User: The target is an HNH domain-containing protein from Candidatus Nitrosopelagicus sp.

Target: MSLLIIKDKKTLEKFNQLLCDDAKENQKHLTDSGVKSHNSCDFCAVCFQGPSVDNDTNTVEPFIKHHITYFPQKIAYVHDKCHKLIHDPQNPLPWFIQYSEGDSRKFYDLKKRMARKNTGAAVA

Starting binder: QEYTLILEVKPDGKTANMIFRGRRIEINLERFLKVLKKRLQSLPFKARNENLEKIYDKLKKILNQ

Predicted structure:
Amino acid sequence: MSLLIIKDKKTLEKFNQLLCDDAKENQKHLTDSGVKSHNSCDFCAVCFQGPSVDNDTNTVEPFIKHHITYFPQKIAYVHDKCHKLIHDPQNPLPWFIQYSEGDSRKFYDLKKRMARKNTGAAVA
Amino acid sequence: QEYTLILEVKPDGKTANMIFRGRRIEINLERFLKVLKKRLQSLPFKARNENLEKIYDKLKKILNQ
Repeated sequence: MSLLIIKDKKTLEKFNQLLCDDAKENQKHLTDSGVKSHNSCDFCAVCFQGPSVDNDTNTVEPFIKHHITYFPQKIAYVHDKCHKLIHDPQNPLPWFIQYSEGDSRKFYDLKKRMARKNTGAAVA
Repeated sequence: QEYTLILEVKPDGKTANMIFRGRRIEINLERFLKVLKKRLQSLPFKARNENLEKIYDKLKKILNQ
């Protein structure tokens, strides 16, 4: 058994940036932005393990699309249980939460407005 | 403590516990290192972090044992 310990704040912050900010690497398997990709990702951004299989139903559990930031949009695909760890009110994973309060509402409000414009609804 | 991250490589040399602020997450070490390598190599020269490169090298040696 081997232990590696990182105590330097600057090093830990860079570590977080490299692993969380660049989770988009898996996004090349997405069909489009804003549409959930079921299991196009190779592994979870939190634990680096592959998709989970529900042995009771013999089905592959889809990854959750988690926003690290909304502006700009940065995405990490994670297991459902890992997503719960990110948002654990007692002990969250702060590297995966780099947005401000209200950003989610703002993002989805803008997305809804853009969808209305793209339908080309012309009112005379 | 608050800025302490521990990577506890298990005896199989293929999995590790990532420990941060009392939380323990079991990770696939090989994939973790592949991602870390790729991200370190993609950095512009000015943004390189020598400590992370040393950490990567240490973990790579453990994995290859």

Model: All structures and binding effects here are computed predictions, not measurements.

User: What do the binder mutations I6T, N28D, N49D and I62M do?

Model: They are predicted to strengthen binding, and this design becomes the parent. Binder Asn49 only grazes target Lys14, whereas the negatively charged Asp49 forms a salt bridge with it. Binder Met62 reaches target Leu3 as well as Ser2, and binder Asp28 keeps the backbone hydrogen bond to target Cys47. The charge pair plausibly helps, though no mutation is tested alone.

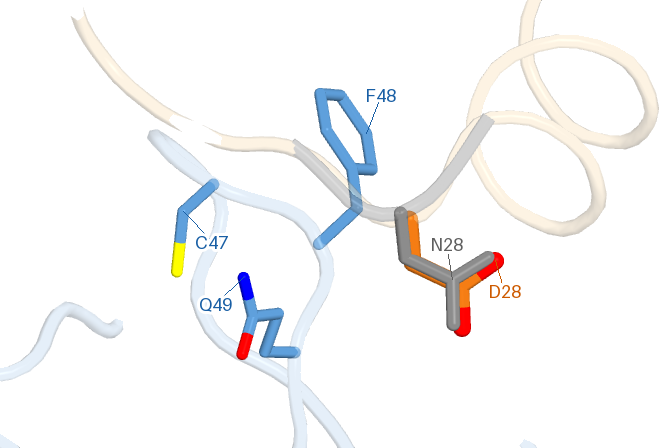
N28D beside target Cys47, Phe48 and Gln49, with the old side chain gray, the new one orange and target residues blue. Each close-up shows one of several predicted models, with close polar atoms joined by dashes; the text counts only contacts that most of the models share.

User: What about T4N, I25Q, F32Y and K38Q?

Model: This design is predicted to bind far more weakly, with no reliable placement on the target. In the parent, binder Ile25 nestles against target Val46, Cys47, Leu85 and Leu93, and binder Phe32 against target Phe15, Leu19 and Phe48. Both patches are hydrophobic, so burying an amide or hydroxyl there is probably costly.

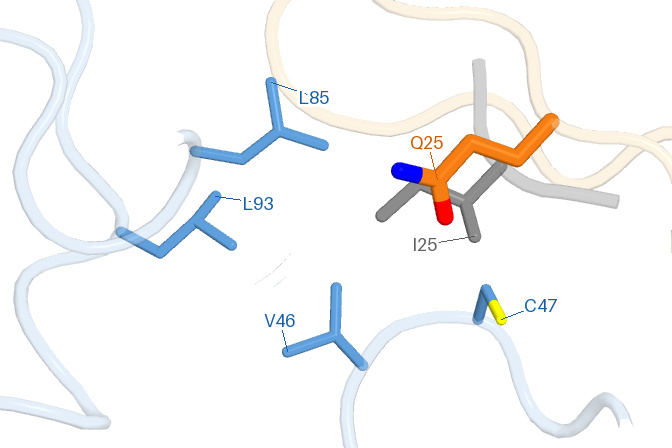
I25Q with target Val46, Cys47, Leu85 and Leu93.

User: And L5E, V35F and L40R?

Model: They are predicted to destabilize the complex greatly, leaving its geometry uncertain. The parent's Leu5 and Leu40 touch target Leu12 and Leu18 respectively, nonpolar partners that offer a charge no compensation. Phenylalanine may also be too bulky where binder Val35 meets target Phe43 and Phe48.

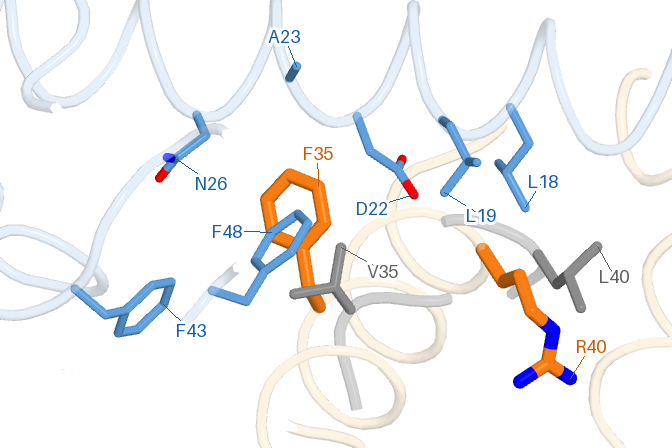
V35F and L40R near target Leu18, Leu19, Phe43 and Phe48.

User: How do E8V and R39Y fare?

Model: The pair is predicted to weaken binding. In the binder's first helix, Arg39 hydrogen-bonds to the backbone of target Leu18. Tyrosine lies against target Lys14, Phe15 and Leu18 but loses that bond, and binder Leu40 and Leu43 lose contact with Leu18, which may outweigh the gains. Binder position 8 switches from target Leu3 to Met1.

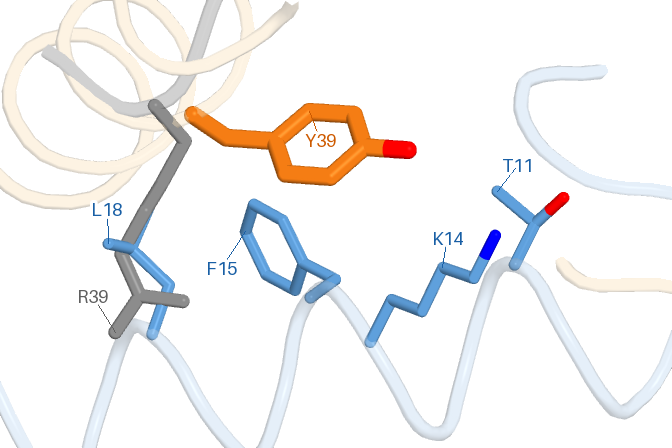
R39Y near target Thr11, Lys14, Phe15 and Leu18, with the parent overlaid on the new pose.

User: What happens with L7I and L59Q?

Model: The binder is predicted to bind more weakly. Both positions still touch target Leu4, so their contacts don't explain the result. A polar glutamine in the binder's second helix may suit that leucine poorly, and neighboring binder Lys58 no longer reaches it.

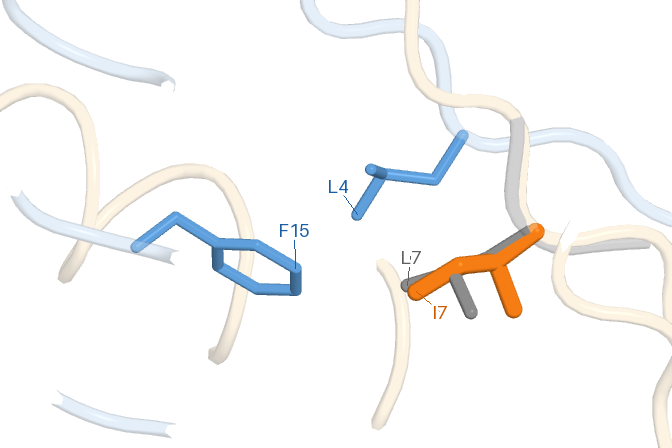
L7I with target Leu4 and Phe15.

User: What about Y3D, T4I and V35A?

Model: These are predicted to weaken binding sharply. In the binder's N-terminal loop, Asp3 loses the tyrosine's contact with target Lys9, although binder Ile4 gains target Lys7. The smaller binder Ala35 keeps target Phe48 but gives up Phe43. Lost packing at either site could contribute.

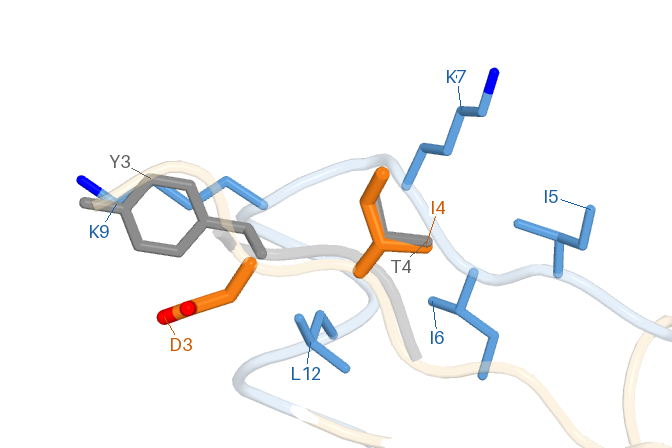
T4I and Y3D with target Ile5, Ile6, Lys7, Lys9 and Leu12.

User: And L7F, R21H, R31A and K38P?

Model: Together they are predicted to destabilize the complex. Binder Phe7 adds contacts with target Ile6 and Phe15, and binder His21 meets target Pro94 and Trp95. However, binder positions 21 and 31 lose their hydrogen bonds to target Asn91 and Phe48, and binder Arg23 loses its salt bridge to target Asp88. Proline, lacking a backbone NH, may also distort the binder's first helix.

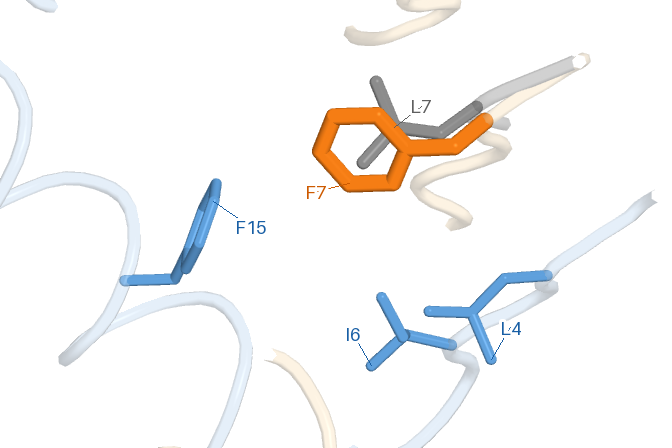
L7F with target Leu4, Ile6 and Phe15.

User: What do F20W, E26Y, L36W and K58R do?

Model: This design is predicted to bind much more weakly, and no dependable bound structure emerges. The parent's Phe20 rests against target Pro94 and Trp95, and its Leu36 against target Phe15 and Leu19. Every replacement is larger, so crowding is a reasonable guess.

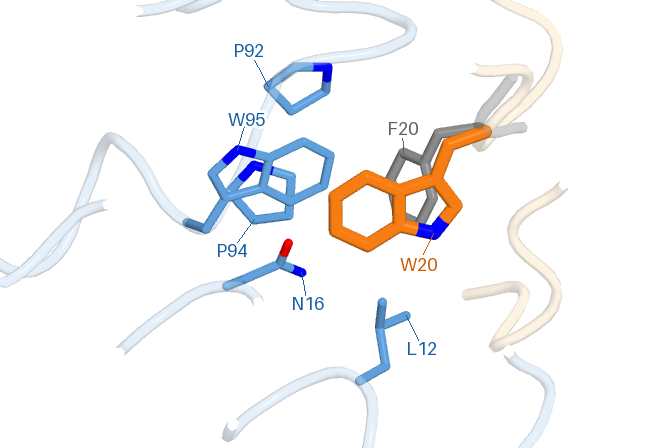
F20W overlaid on the parent's pose, near target Leu12, Asn16, Pro94 and Trp95.

User: How about L7I with K38R?

Model: The combination is predicted to bind more tightly and becomes the parent. Binder Arg38 settles against target Glu25, which lysine only brushes. Binder Ile7 keeps the backbone hydrogen bond to target Leu4, while binder Leu5 gains target Ile6 and Phe15. Since L7I also appears in the design with L59Q, the accompanying mutations account for the difference between the two.

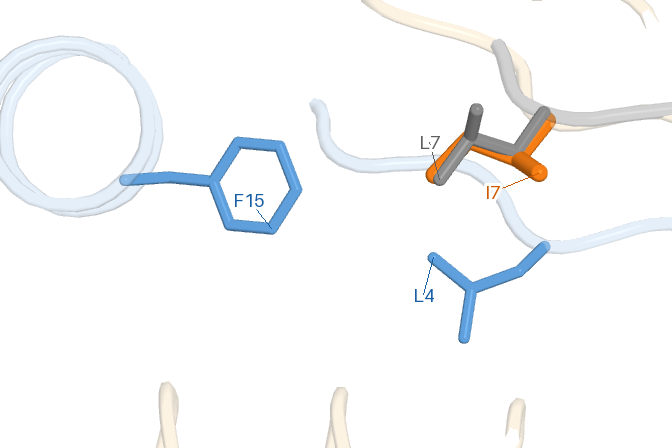
L7I beside target Leu4 and Phe15.

User: What about Y3D and E50K?

Model: They are predicted to weaken binding. Binder Asp3 again loses target Lys9, and binder position 50 makes no lasting contact either way. Both designs with Y3D fall behind, suggesting that a ring against the lysine serves better than a short acidic side chain.

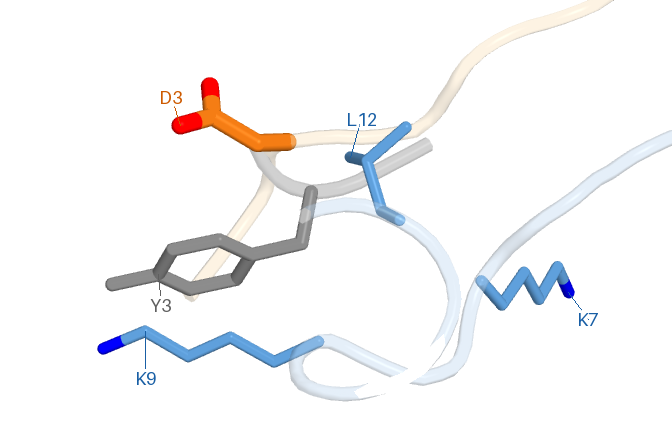
Y3D with target Lys7, Lys9 and Leu12.

User: And F20L, I25F, I27A and L36F?

Model: This set is predicted to destabilize the complex severely. Binder Phe25 keeps target Val46 and Leu85 but loses Cys47 and Leu93. The smaller binder Leu20 and Ala27 retain their partners, and binder Phe36 adds target Leu18. All remain hydrophobic, so the trouble probably lies in shape, at the interface or within the binder's core.

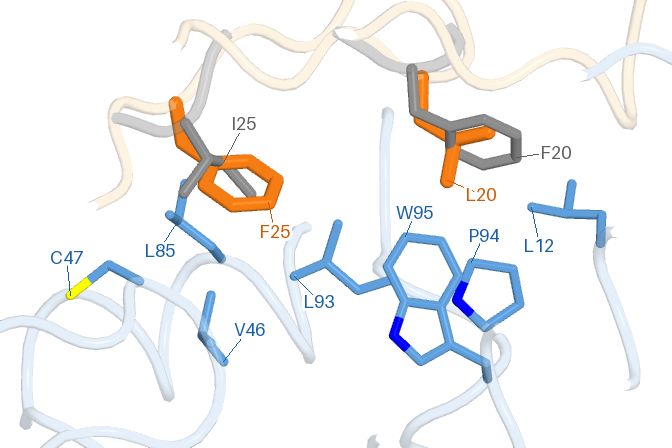
I25F and F20L with target Val46, Cys47, Leu85, Leu93 and Trp95.

User: What happens with F32L, K34A and N51D?

Model: They are predicted to stabilize the complex, and all three carry into the new parent. Binder Leu32 keeps target Leu19 and Phe48 while releasing Phe15. Binder Ala34 has no stable target contact, and binder Asp51 only skims target Thr11, much like the residues they replace. Binder Leu36, Asp49 and Met62 gain packing with target Leu18, Lys14 and Leu4 respectively, so the interface may settle better, though the cause is unclear.

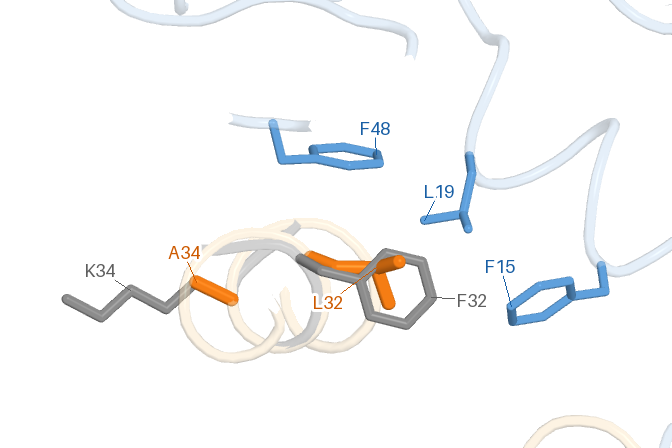
F32L and K34A, shown with target Phe15, Leu19 and Phe48.

User: How do T4I, T6I, I25V and M62Q fare?

Model: The design is predicted to bind far more weakly and cannot be placed with confidence. Valine shortens binder Ile25, which touches target Val46, Leu85 and Leu93. Glutamine puts an amide where binder Met62 meets target Ser2, Leu3 and Leu4. Either could cost hydrophobic contact, but the threonine replacements may matter too.

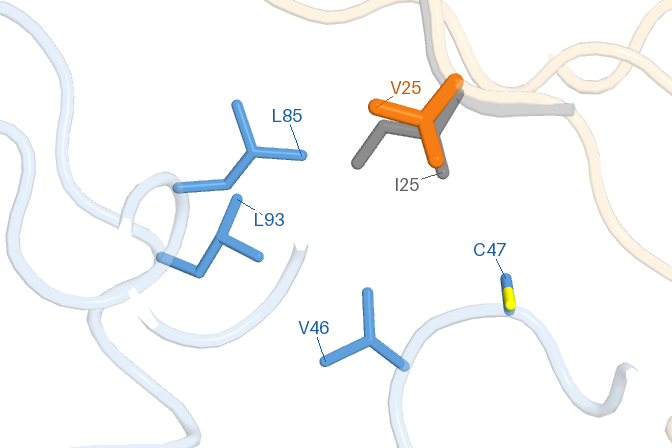
I25V overlaid on the parent's pose, with target Val46, Cys47, Leu85 and Leu93.

User: What about I27V, V35A and R39Q?

Model: Predicted binding is about unchanged, so the parent stays. Binder Val27 still touches target Cys47, while binder Ala35 loses target Phe43. Binder Gln39 trades hydrogen bonds to the backbone of target Leu18 and Leu19 for one to target Asp22, which also gains a salt bridge from binder Arg38. These gains may offset the losses.

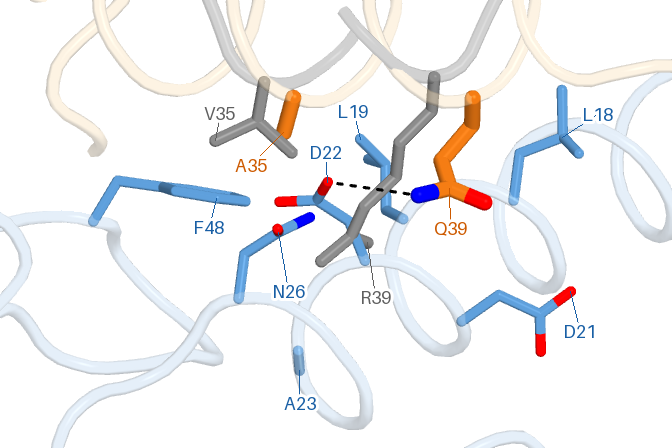
R39Q and V35A with target Leu18, Leu19, Asp21, Asp22 and Phe48.

User: And D28I with M62L?

Model: These are predicted to weaken binding drastically, with no trustworthy arrangement of the complex. The parent's Asp28 pairs its backbone with target Cys47 and touches Phe48 and Gln49, while its Met62 lies along the target's N-terminus. Bulky isoleucine might disturb the pairing, or branched leucine might fit worse than flexible methionine.

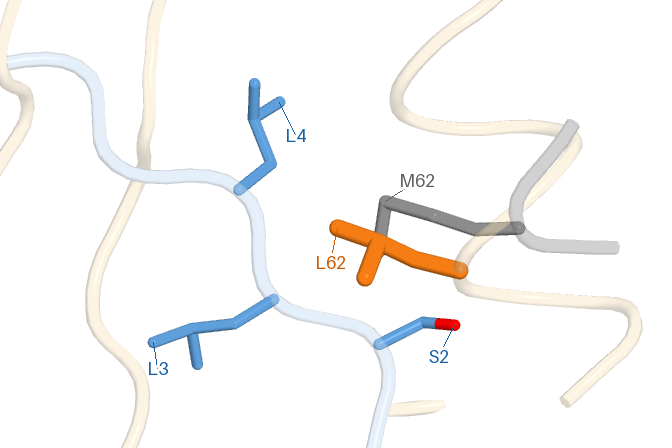
M62L overlaid on the parent's pose, with target Ser2, Leu3 and Leu4.

User: What do R21L and R39S do?

Model: They are predicted to destabilize the complex greatly, and the new contacts are uncertain. Serine is probably too short to replace binder Arg39's hydrogen bonds to the backbone of target Leu18 and Leu19. Binder Arg21 bonds to target Asn91 through its own backbone, so leucine's effect in that loop is harder to judge.

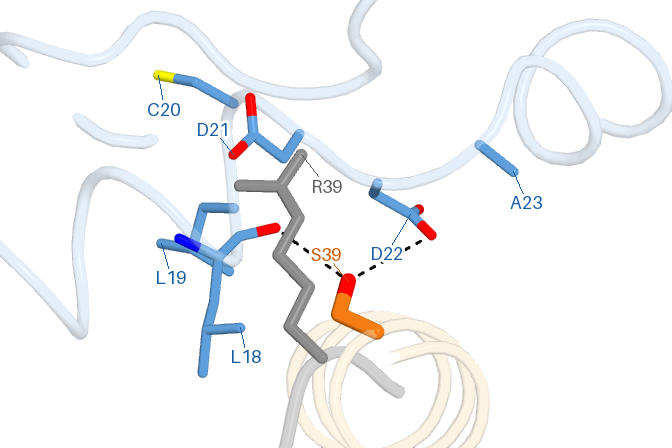
R39S with target Leu18, Leu19, Asp21 and Asp22.

User: Which design is best overall?

Model: The parent carrying I6T, L7I, N28D, F32L, K34A, K38R, N49D, N51D and I62M. It is predicted to bind far more tightly than the starting binder, with a confidently modelled interface.

Final binder: QEYTLTIEVKPDGKTANMIFRGRRIEIDLERLLAVLKRRLQSLPFKARDEDLEKIYDKLKKMLNQ

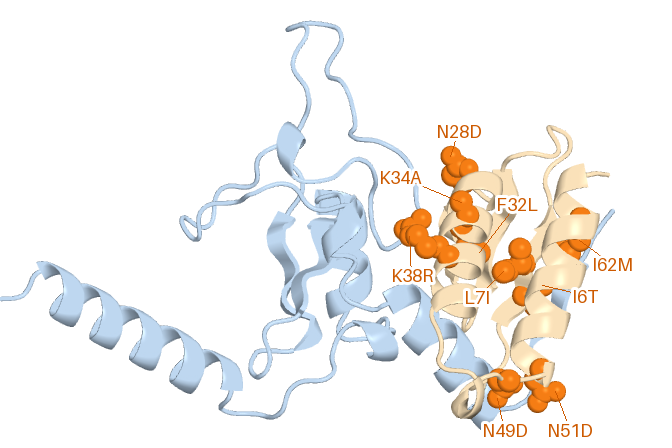
The final complex, with the target pale blue, the binder pale orange and side chains that differ from the start as orange spheres.

User: What does this target want from a binder?

Model: The predictions favor backbone pairing surrounded by closely fitted hydrophobic side chains. Binder Leu5, Ile7 and Val9 pair with target Ile6, Leu4 and Ser2, and binder Asp28 with target Cys47. Binder position 25 favors isoleucine against target Val46, Leu85 and Leu93, and binder Phe20 covers target Pro94 and Trp95. Medium aliphatic side chains at binder positions 32, 35, 36 and 40 suit target Phe15, Leu18, Leu19, Phe43 and Phe48, while binder Leu59 and Met62 cover target Leu4.

At the edges, the predictions favor binder Tyr3 against target Lys9, an acid at binder position 49 for target Lys14, and a long, flexible hydrogen-bond donor at binder position 39.

They disfavor polar groups in the hydrophobic patches, larger aromatics at binder positions 20, 25, 35 and 36, and proline in the first helix. Because the mutations come in groups, each single-position preference remains an inference.